Q: The target is a DUF3168 domain-containing protein, with this sequence: MIEPTLVATFGPLVGGRVFADFAPAGTPLPFATYQQVGGRPVSFLEGAPASKKHARFQINVWSTSRQEAMTIIRLIEDLAVQVPLLGEIEGGAVALYDEAADRRGAMQDFSFWFDA

The starting binder is a nanobody, numbered sequentially along its chain: EVQLVESGGGVVQPGGSLRLSCAASGFASIFLISYWYRQAAGIERELIASITLGGTTNYVDSVKGRFTISRDNSENTMYLQMNSLRAEDTGLYYCAKYLASFDSSRGYRPTLETVWGQGTLVTVSS

Structure prediction before any mutation:
């Protein structure tokens, strides 16, 4: 499973506050969430099944500050493409605003290969 | 390499005020969270205040309402305004920063670490 490695790699950037899907109510800012949003199936047209799986994840960073959210997502990008994750960037960071909570988000997708 | 230098300590009477400064040098780092700690003689260091990159502050109960952490991003300097000082506030005050640094010898991979200053002495006595 790739999720424990995501949490271990990104957690230090947000005080350990990394959650699947959404953060519990009252979670201090900044925090991050991750959600699997896709992945490419392994193709057998290449002649052998692979032991690797592929998943695409959406990562969101939330903060009171636009600067903090964007800074943290940029650091996530730097870490995502290096060991141990060796992931791929699936587009640039997108700014979000949550009007109800008056907080700023940064959203970016990454994909990873991992052992089943 | 980041270096932190505290200043502003001194001797003050109870009820008095001091402002501590923490200047950072050795750029190419992102400061994710900055801290003030204090250490009284014979006691372990105590976290007393923090400020995140986004400006969120936290304080230990014993200093709430009396101490204020702030920063001046244009001068790379963090402050601790200490008001209504008490004898129990006497101690060595340290700044620390949890930061991401980029070292070209490491292929631009960010390294996360905590860096400490050497401390500045505050003495509150009548």
């Amino acid at each position: 499973m790739i999720e424990p490695t995501l949490v271990a790699t990104f957690g230090p950037l947000v005080g350990g506050r990394v959650f699947a899907d959404f953060a519990p109510a009252g979670t201090p800012l900044p925090f991050a969430t991750y959600q699997q949003v896709g992945g490419r199936p392994v193709s057998f047209l290449e002649g052998a099944p692979a032991s690797k799986k592929h998943a695409r994840f959406q990562i969101n960073v939330w903060s009171t500050s636009r600067q903090e959210a964007m800074t943290i997502i940029r650091l996530i990008e730097d870490l995502a493409v290096q060991v141990p994750l060796l992931g791929e960037i699936e587009g640039g960071a997108v700014a979000l605003y949550d009007e109800a909570a008056d907080r700023r988000g940064a959203m970016q997708d990454f994909s990873f290969w991992f052992d089943a | 390499e980041v270096q932190l230098v505290e200043s502003g300590g001194g001797v003050v009477q109870p009820g008095g005020s001091l402002r501590l400064s923490c200047a950072a040098s050795g750029f190419a780092s992102i400061f994710l969270i900055s801290y003030w700690y204090r250490q009284a003689a014979g006691i372990e260091r105590e976290l007393i205040a923090s400020i995140t990159l986004g400006g969120t502050t936290n304080y230990v109960d014993s200093v709430k309402g009396r101490f204020t952490i702030s920063r001046d991003n244009s001068e790379n300097t963090m402050y601790l305004q200490m008001n209504s000082l008490r004898a129990e506030d006497t101690g060595l005050y340290y700044c620390a920063k949890y930061l991401a640094s980029f070292d070209s010898s490491r292929g631009y991979r960010p390294t996360l670490e905590t860096v400490w200053g050497q401390g500045t002495l505050v003495t509150v006595s009548s």

A: Every structure here is computed, and every verdict on binding comes from a predicted score for the interface rather than from a measurement.

Q: The first mutant combines G54S in the binder's CDR2 with R109L in CDR3. Gly54 makes a backbone hydrogen bond to the target's Glu68, while Arg109 rests against target Gln82 and hydrogen-bonds to the backbone of Val83. How does it fare?

A: It is far inferior by the score, so the starting sequence remains the working design. The mutant has no reliable placement on the target. Position 54 may need glycine's small size or backbone freedom, but either change could be responsible.

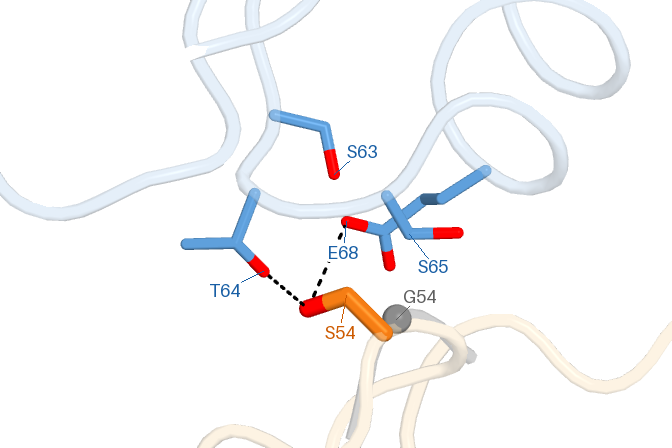
G54S is shown near target Ser63, Thr64, Ser65 and Glu68, with the old residue gray, the new one orange and the target's residues blue. Here and below, any dashes link polar atoms that lie close in one sampled model; the discussion ignores those that don't recur across predictions.

Q: What about Y98F alone? In CDR3, Tyr98 hydrogen-bonds to the backbone of the target's Pro12.

A: This mutant is superior by the score and becomes the working design. Phe98 lacks the hydroxyl and packs against Pro12 instead. Elsewhere, binder Leu32 gains contact with target Leu75, and binder Arg109 loses its bond to Val83. A plain aromatic ring probably suits the nonpolar patch around Pro12 better than one carrying a polar group.

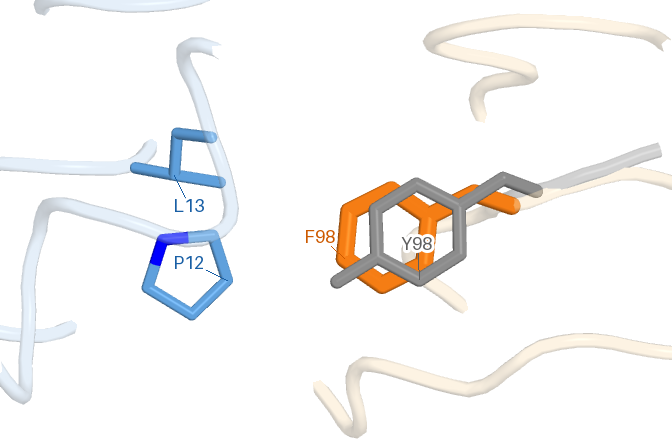
Y98F is shown beside the target's Pro12 and Leu13.

Q: Suppose T52N comes with F98H. Thr52 in CDR2 only grazes target Glu68, and Phe98 lies against target Pro12.

A: By the score, that pair is far inferior, and no dependable binding arrangement emerges. Histidine keeps a ring at position 98 but makes it polar, which may weaken the packing on proline. Its effect cannot be separated from that of T52N.

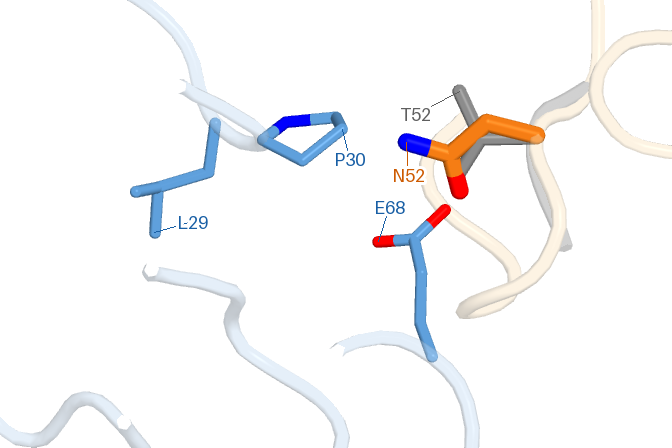
T52N is overlaid on the earlier design's pose, near target Leu29, Pro30 and Glu68.

Q: And R109S by itself? The binder's Arg109 still leans on target Gln82.

A: The score is about level, and the change is not carried forward. Ser109 also packs against Gln82, suggesting that this contact needs neither arginine's length nor its charge.

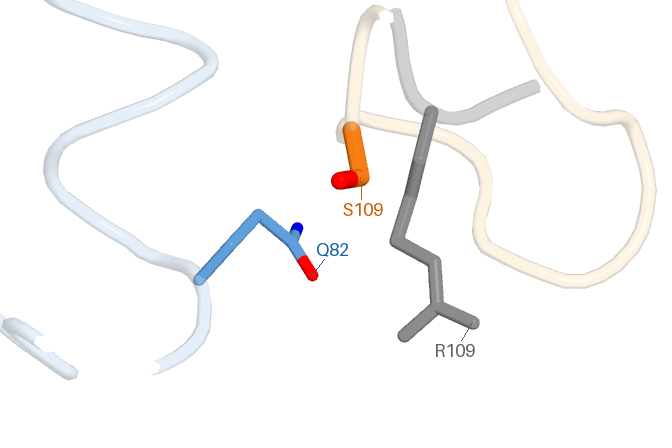
R109S is shown next to the target's Gln82.

Q: How about T52K with L112Y? The binder's Thr52 brushes target Glu68, and Leu112 in CDR3 sits against target Leu13.

A: The result is far inferior by the score. The complex is too uncertain for new contacts to be read. Tyrosine may be too bulky or polar for a spot where two leucines meet, though the new lysine could also be at fault.

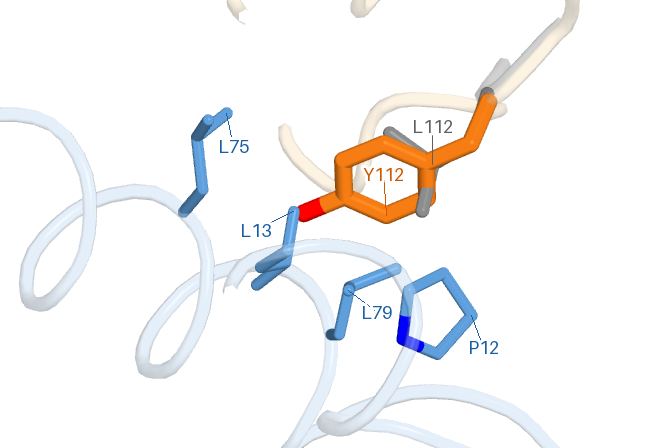
L112Y is laid onto the earlier design's pose among target Pro12, Leu13, Leu75 and Leu79.

Q: What happens with L53V and L112I? Leu53 in CDR2 packs against target Glu68 and Thr71, with a backbone hydrogen bond to Glu68. Leu112 contacts target Leu13.

A: This mutant scores as far inferior, with no trustworthy docking. Both replacements remain hydrophobic, but they branch closer to the backbone than leucine does, and valine is shorter. Shape therefore seems to matter at one or both positions.

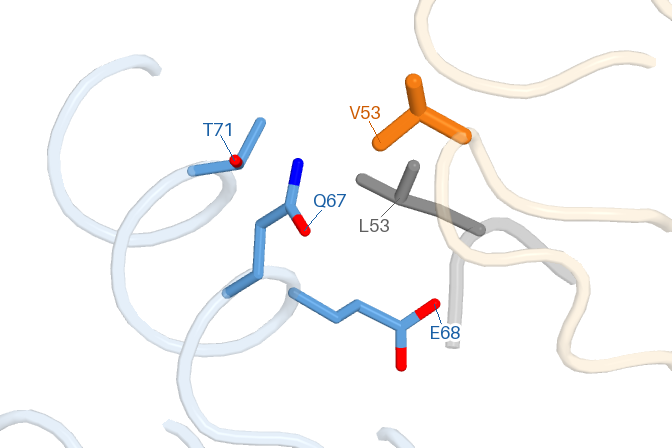
L53V is shown with the target's Gln67, Glu68 and Thr71.

Q: Take T52E and G54H, both in CDR2. Thr52 has its faint contact with target Glu68, and Gly54 its backbone bond to the same residue.

A: Together they are far inferior by the score, and the nanobody finds no convincing position. Glutamate might be repelled by Glu68, and histidine might crowd the loop's approach to the target, but neither effect is isolated.

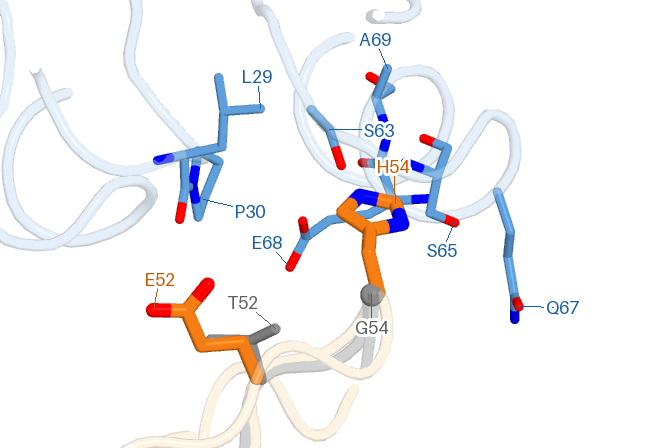
G54H and T52E are overlaid on the earlier design's pose, near target residues including Leu29, Pro30, Ser65 and Glu68.

Q: What if G54R is paired with R109L? That replaces the glycine bonded to target Glu68 and the arginine resting on target Gln82.

A: The score marks it as far inferior to the working design. Arginine could in principle pair with Glu68, but there is no reliable structure to support that. Losing glycine is a plausible cause, with the contribution of R109L unknown.

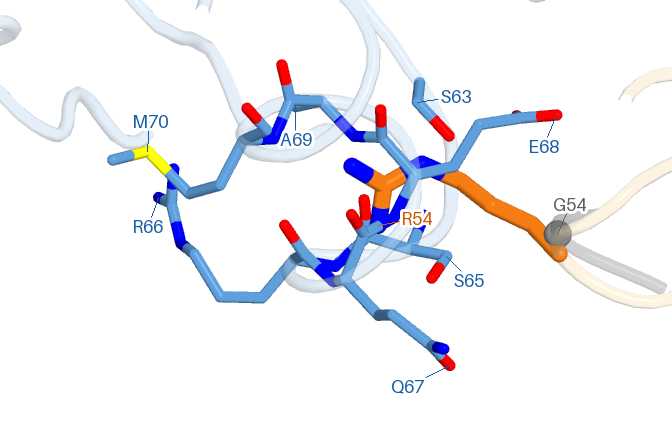
G54R is placed on the earlier design's pose, beside target residues including Ser65, Gln67 and Glu68.

Q: How do T56M and P110V do? Thr56 in CDR2 just reaches target Thr64, and Pro110 in CDR3 packs against target Asp78.

A: They are superior by the score, and both enter the working design. Val110 contacts target Asp78 and Leu79 and makes a backbone hydrogen bond to Gln82. Met56 only skims target Leu29, and binder Arg109 loses its packing on Gln82. Unlike proline, valine has a backbone NH to donate, which could explain the gain along with the added packing, although neither change appears alone.

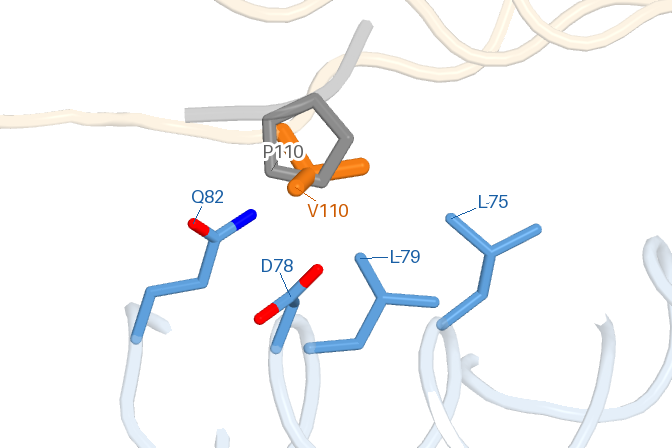
P110V is shown with the target's Leu75, Asp78, Leu79 and Gln82.

Q: What of S101T with R109S, both in CDR3? Ser101 has no lasting contact with the target, and Arg109 now only grazes target Gln82.

A: The mutant roughly ties on the score, so the working design stays as it is. Thr101 forms no steady contact either, and Ser109 touches Gln82 just as lightly. Both side chains seem peripheral to the interface.

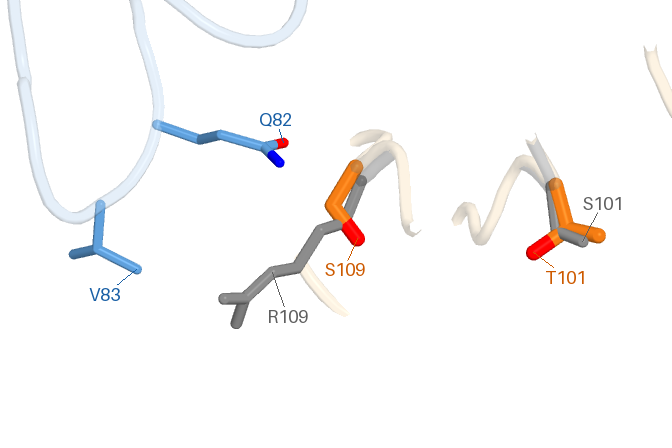
R109S and S101T are shown with the target's Gln82 and Val83.

Q: And if R109S comes with A28G? Ala28 in CDR1 makes no steady target contact, and Arg109 has that light touch on target Gln82.

A: By the score this combination is superior, and both changes are kept. Gly28 has no steady contact and Ser109 merely brushes Gln82, so the contacts do not explain the gain. The earlier neutral results with R109S point toward A28G, perhaps through loop flexibility, but the two could be acting together.

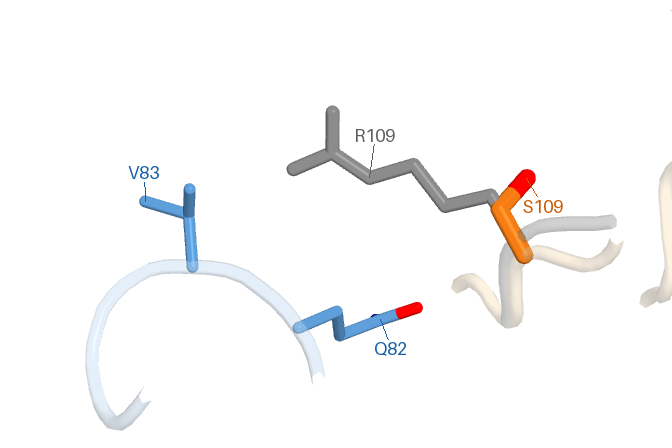
R109S is shown near the target's Gln82 and Val83.

Q: Consider L32F with Y108D. Leu32 in CDR1 lies against target Leu75, while Tyr108 in CDR3 now packs against target Asp78 and hydrogen-bonds to it.

A: That mutant is far inferior by the score and yields no credible complex. Aspartate would remove the ring and put a negative charge near Asp78, while phenylalanine may overfill the space by Leu75. Either could account for the drop.

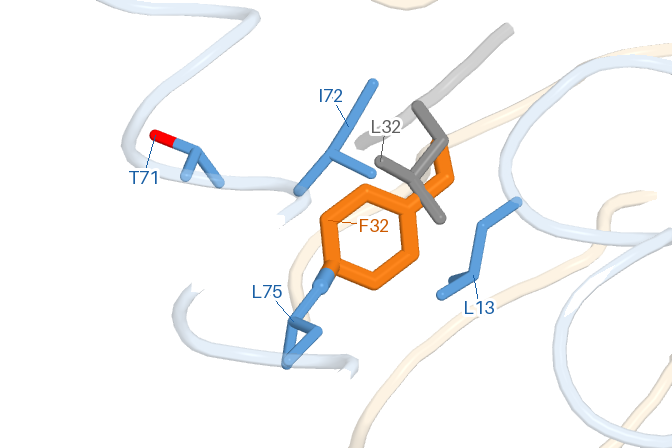
L32F is shown among the target's Leu13, Thr71, Ile72 and Leu75.

Q: What does S34D do alone? Ser34, in CDR1, has no consistent contact with the target.

A: It makes the design far inferior by the score. Asp34 has no steady contact either, yet the nanobody shifts. Binder Ile30 loses its packing on target Thr71, Phe102 its packing on target Leu75, and Tyr108 its hydrogen bond to target Asp78. Ser34 may help support the binding loops from a site that tolerates a negative charge poorly.

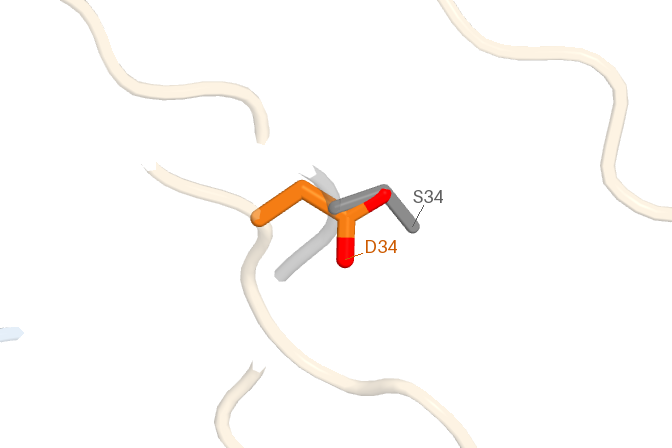
S34D is shown with no target residue close enough to be drawn.

Q: How about G54Y alone, at the glycine whose backbone bonds to target Glu68?

A: Far inferior is the score's verdict, and the binder's placement becomes unreliable. Here the loss belongs to position 54 alone. Since the mutants with serine, histidine and arginine there also fare badly, the loop probably needs a conformation or a close approach that glycine allows.

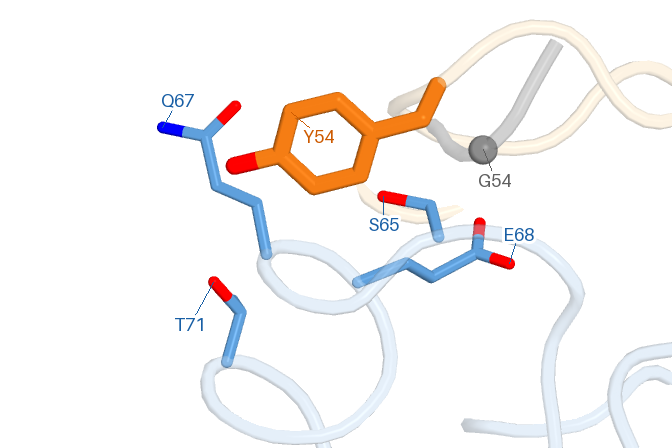
G54Y is shown beside the target's Ser65, Gln67, Glu68 and Thr71.

Q: What about F98K with S109R? The binder's Phe98 packs against target Pro12, and Ser109 lightly touches target Gln82.

A: The pair ranks as far inferior by the score, leaving no dependable contacts to describe. Arginine at 109 is tolerated in earlier working designs, so suspicion falls on lysine, which brings a charge to a nonpolar patch.

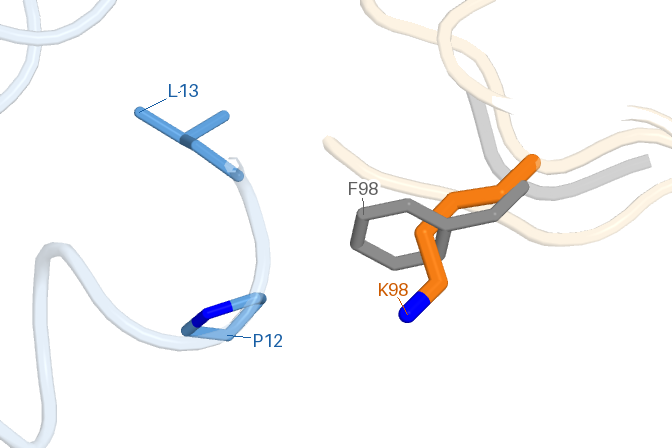
F98K is shown next to the target's Pro12 and Leu13.

Q: And G54H with Y108N? Gly54 has its backbone bond to target Glu68, and Tyr108 both packs against and hydrogen-bonds to target Asp78.

A: Against the working design, this is far inferior by the score, and how it would sit on the target is unclear. Losing glycine may be enough, though asparagine also lacks the reach and flat surface that tyrosine offers Asp78.

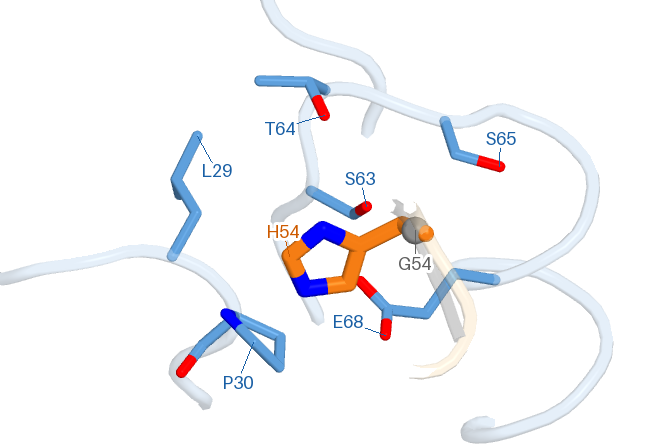
G54H is overlaid on the earlier design's pose, near target residues including Ser63, Thr64, Ser65 and Glu68.

Q: Which design comes out best overall?

A: The one carrying A28G, T56M, Y98F, R109S and P110V. It is far superior to the start by the score, and its predicted interface is moderately confident.

Its sequence is: EVQLVESGGGVVQPGGSLRLSCAASGFGSIFLISYWYRQAAGIERELIASITLGGMTNYVDSVKGRFTISRDNSENTMYLQMNSLRAEDTGLYYCAKFLASFDSSRGYSVTLETVWGQGTLVTVSS

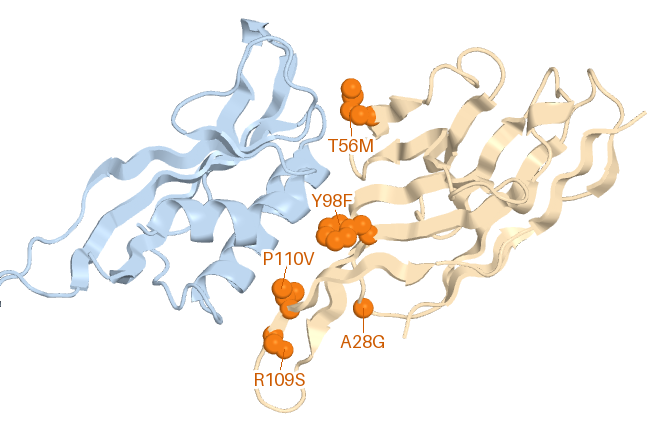
The whole final complex is shown with the target pale blue, the binder pale orange and the side chains that differ from the start as orange spheres.

Q: What does this target want from a binder?

A: The predictions favor nonpolar side chains against its helices. Binder Leu32, Ala100 and Phe102 gather on target Leu75, and binder Ile30 and Leu53 cover target Thr71. Target Pro12 takes the plain aromatic ring of Phe98, and target Leu13 takes the aliphatic Leu112.

Hydrogen bonds flank that packing. The binder's Leu53 and Gly54 make backbone bonds to target Glu68, and Tyr108 bonds to target Asp78. Binder Val110 makes a backbone bond to target Gln82 while packing against Asp78 and Leu79. Position 109 accepts either serine or arginine.

The predictions most clearly disfavor a bulky replacement for Gly54 and an aspartate at binder position 34. Less directly, because the evidence comes from paired changes, they favor keeping Leu32, Thr52, Leu53, Tyr108 and Leu112, and avoiding polar or charged side chains at position 98.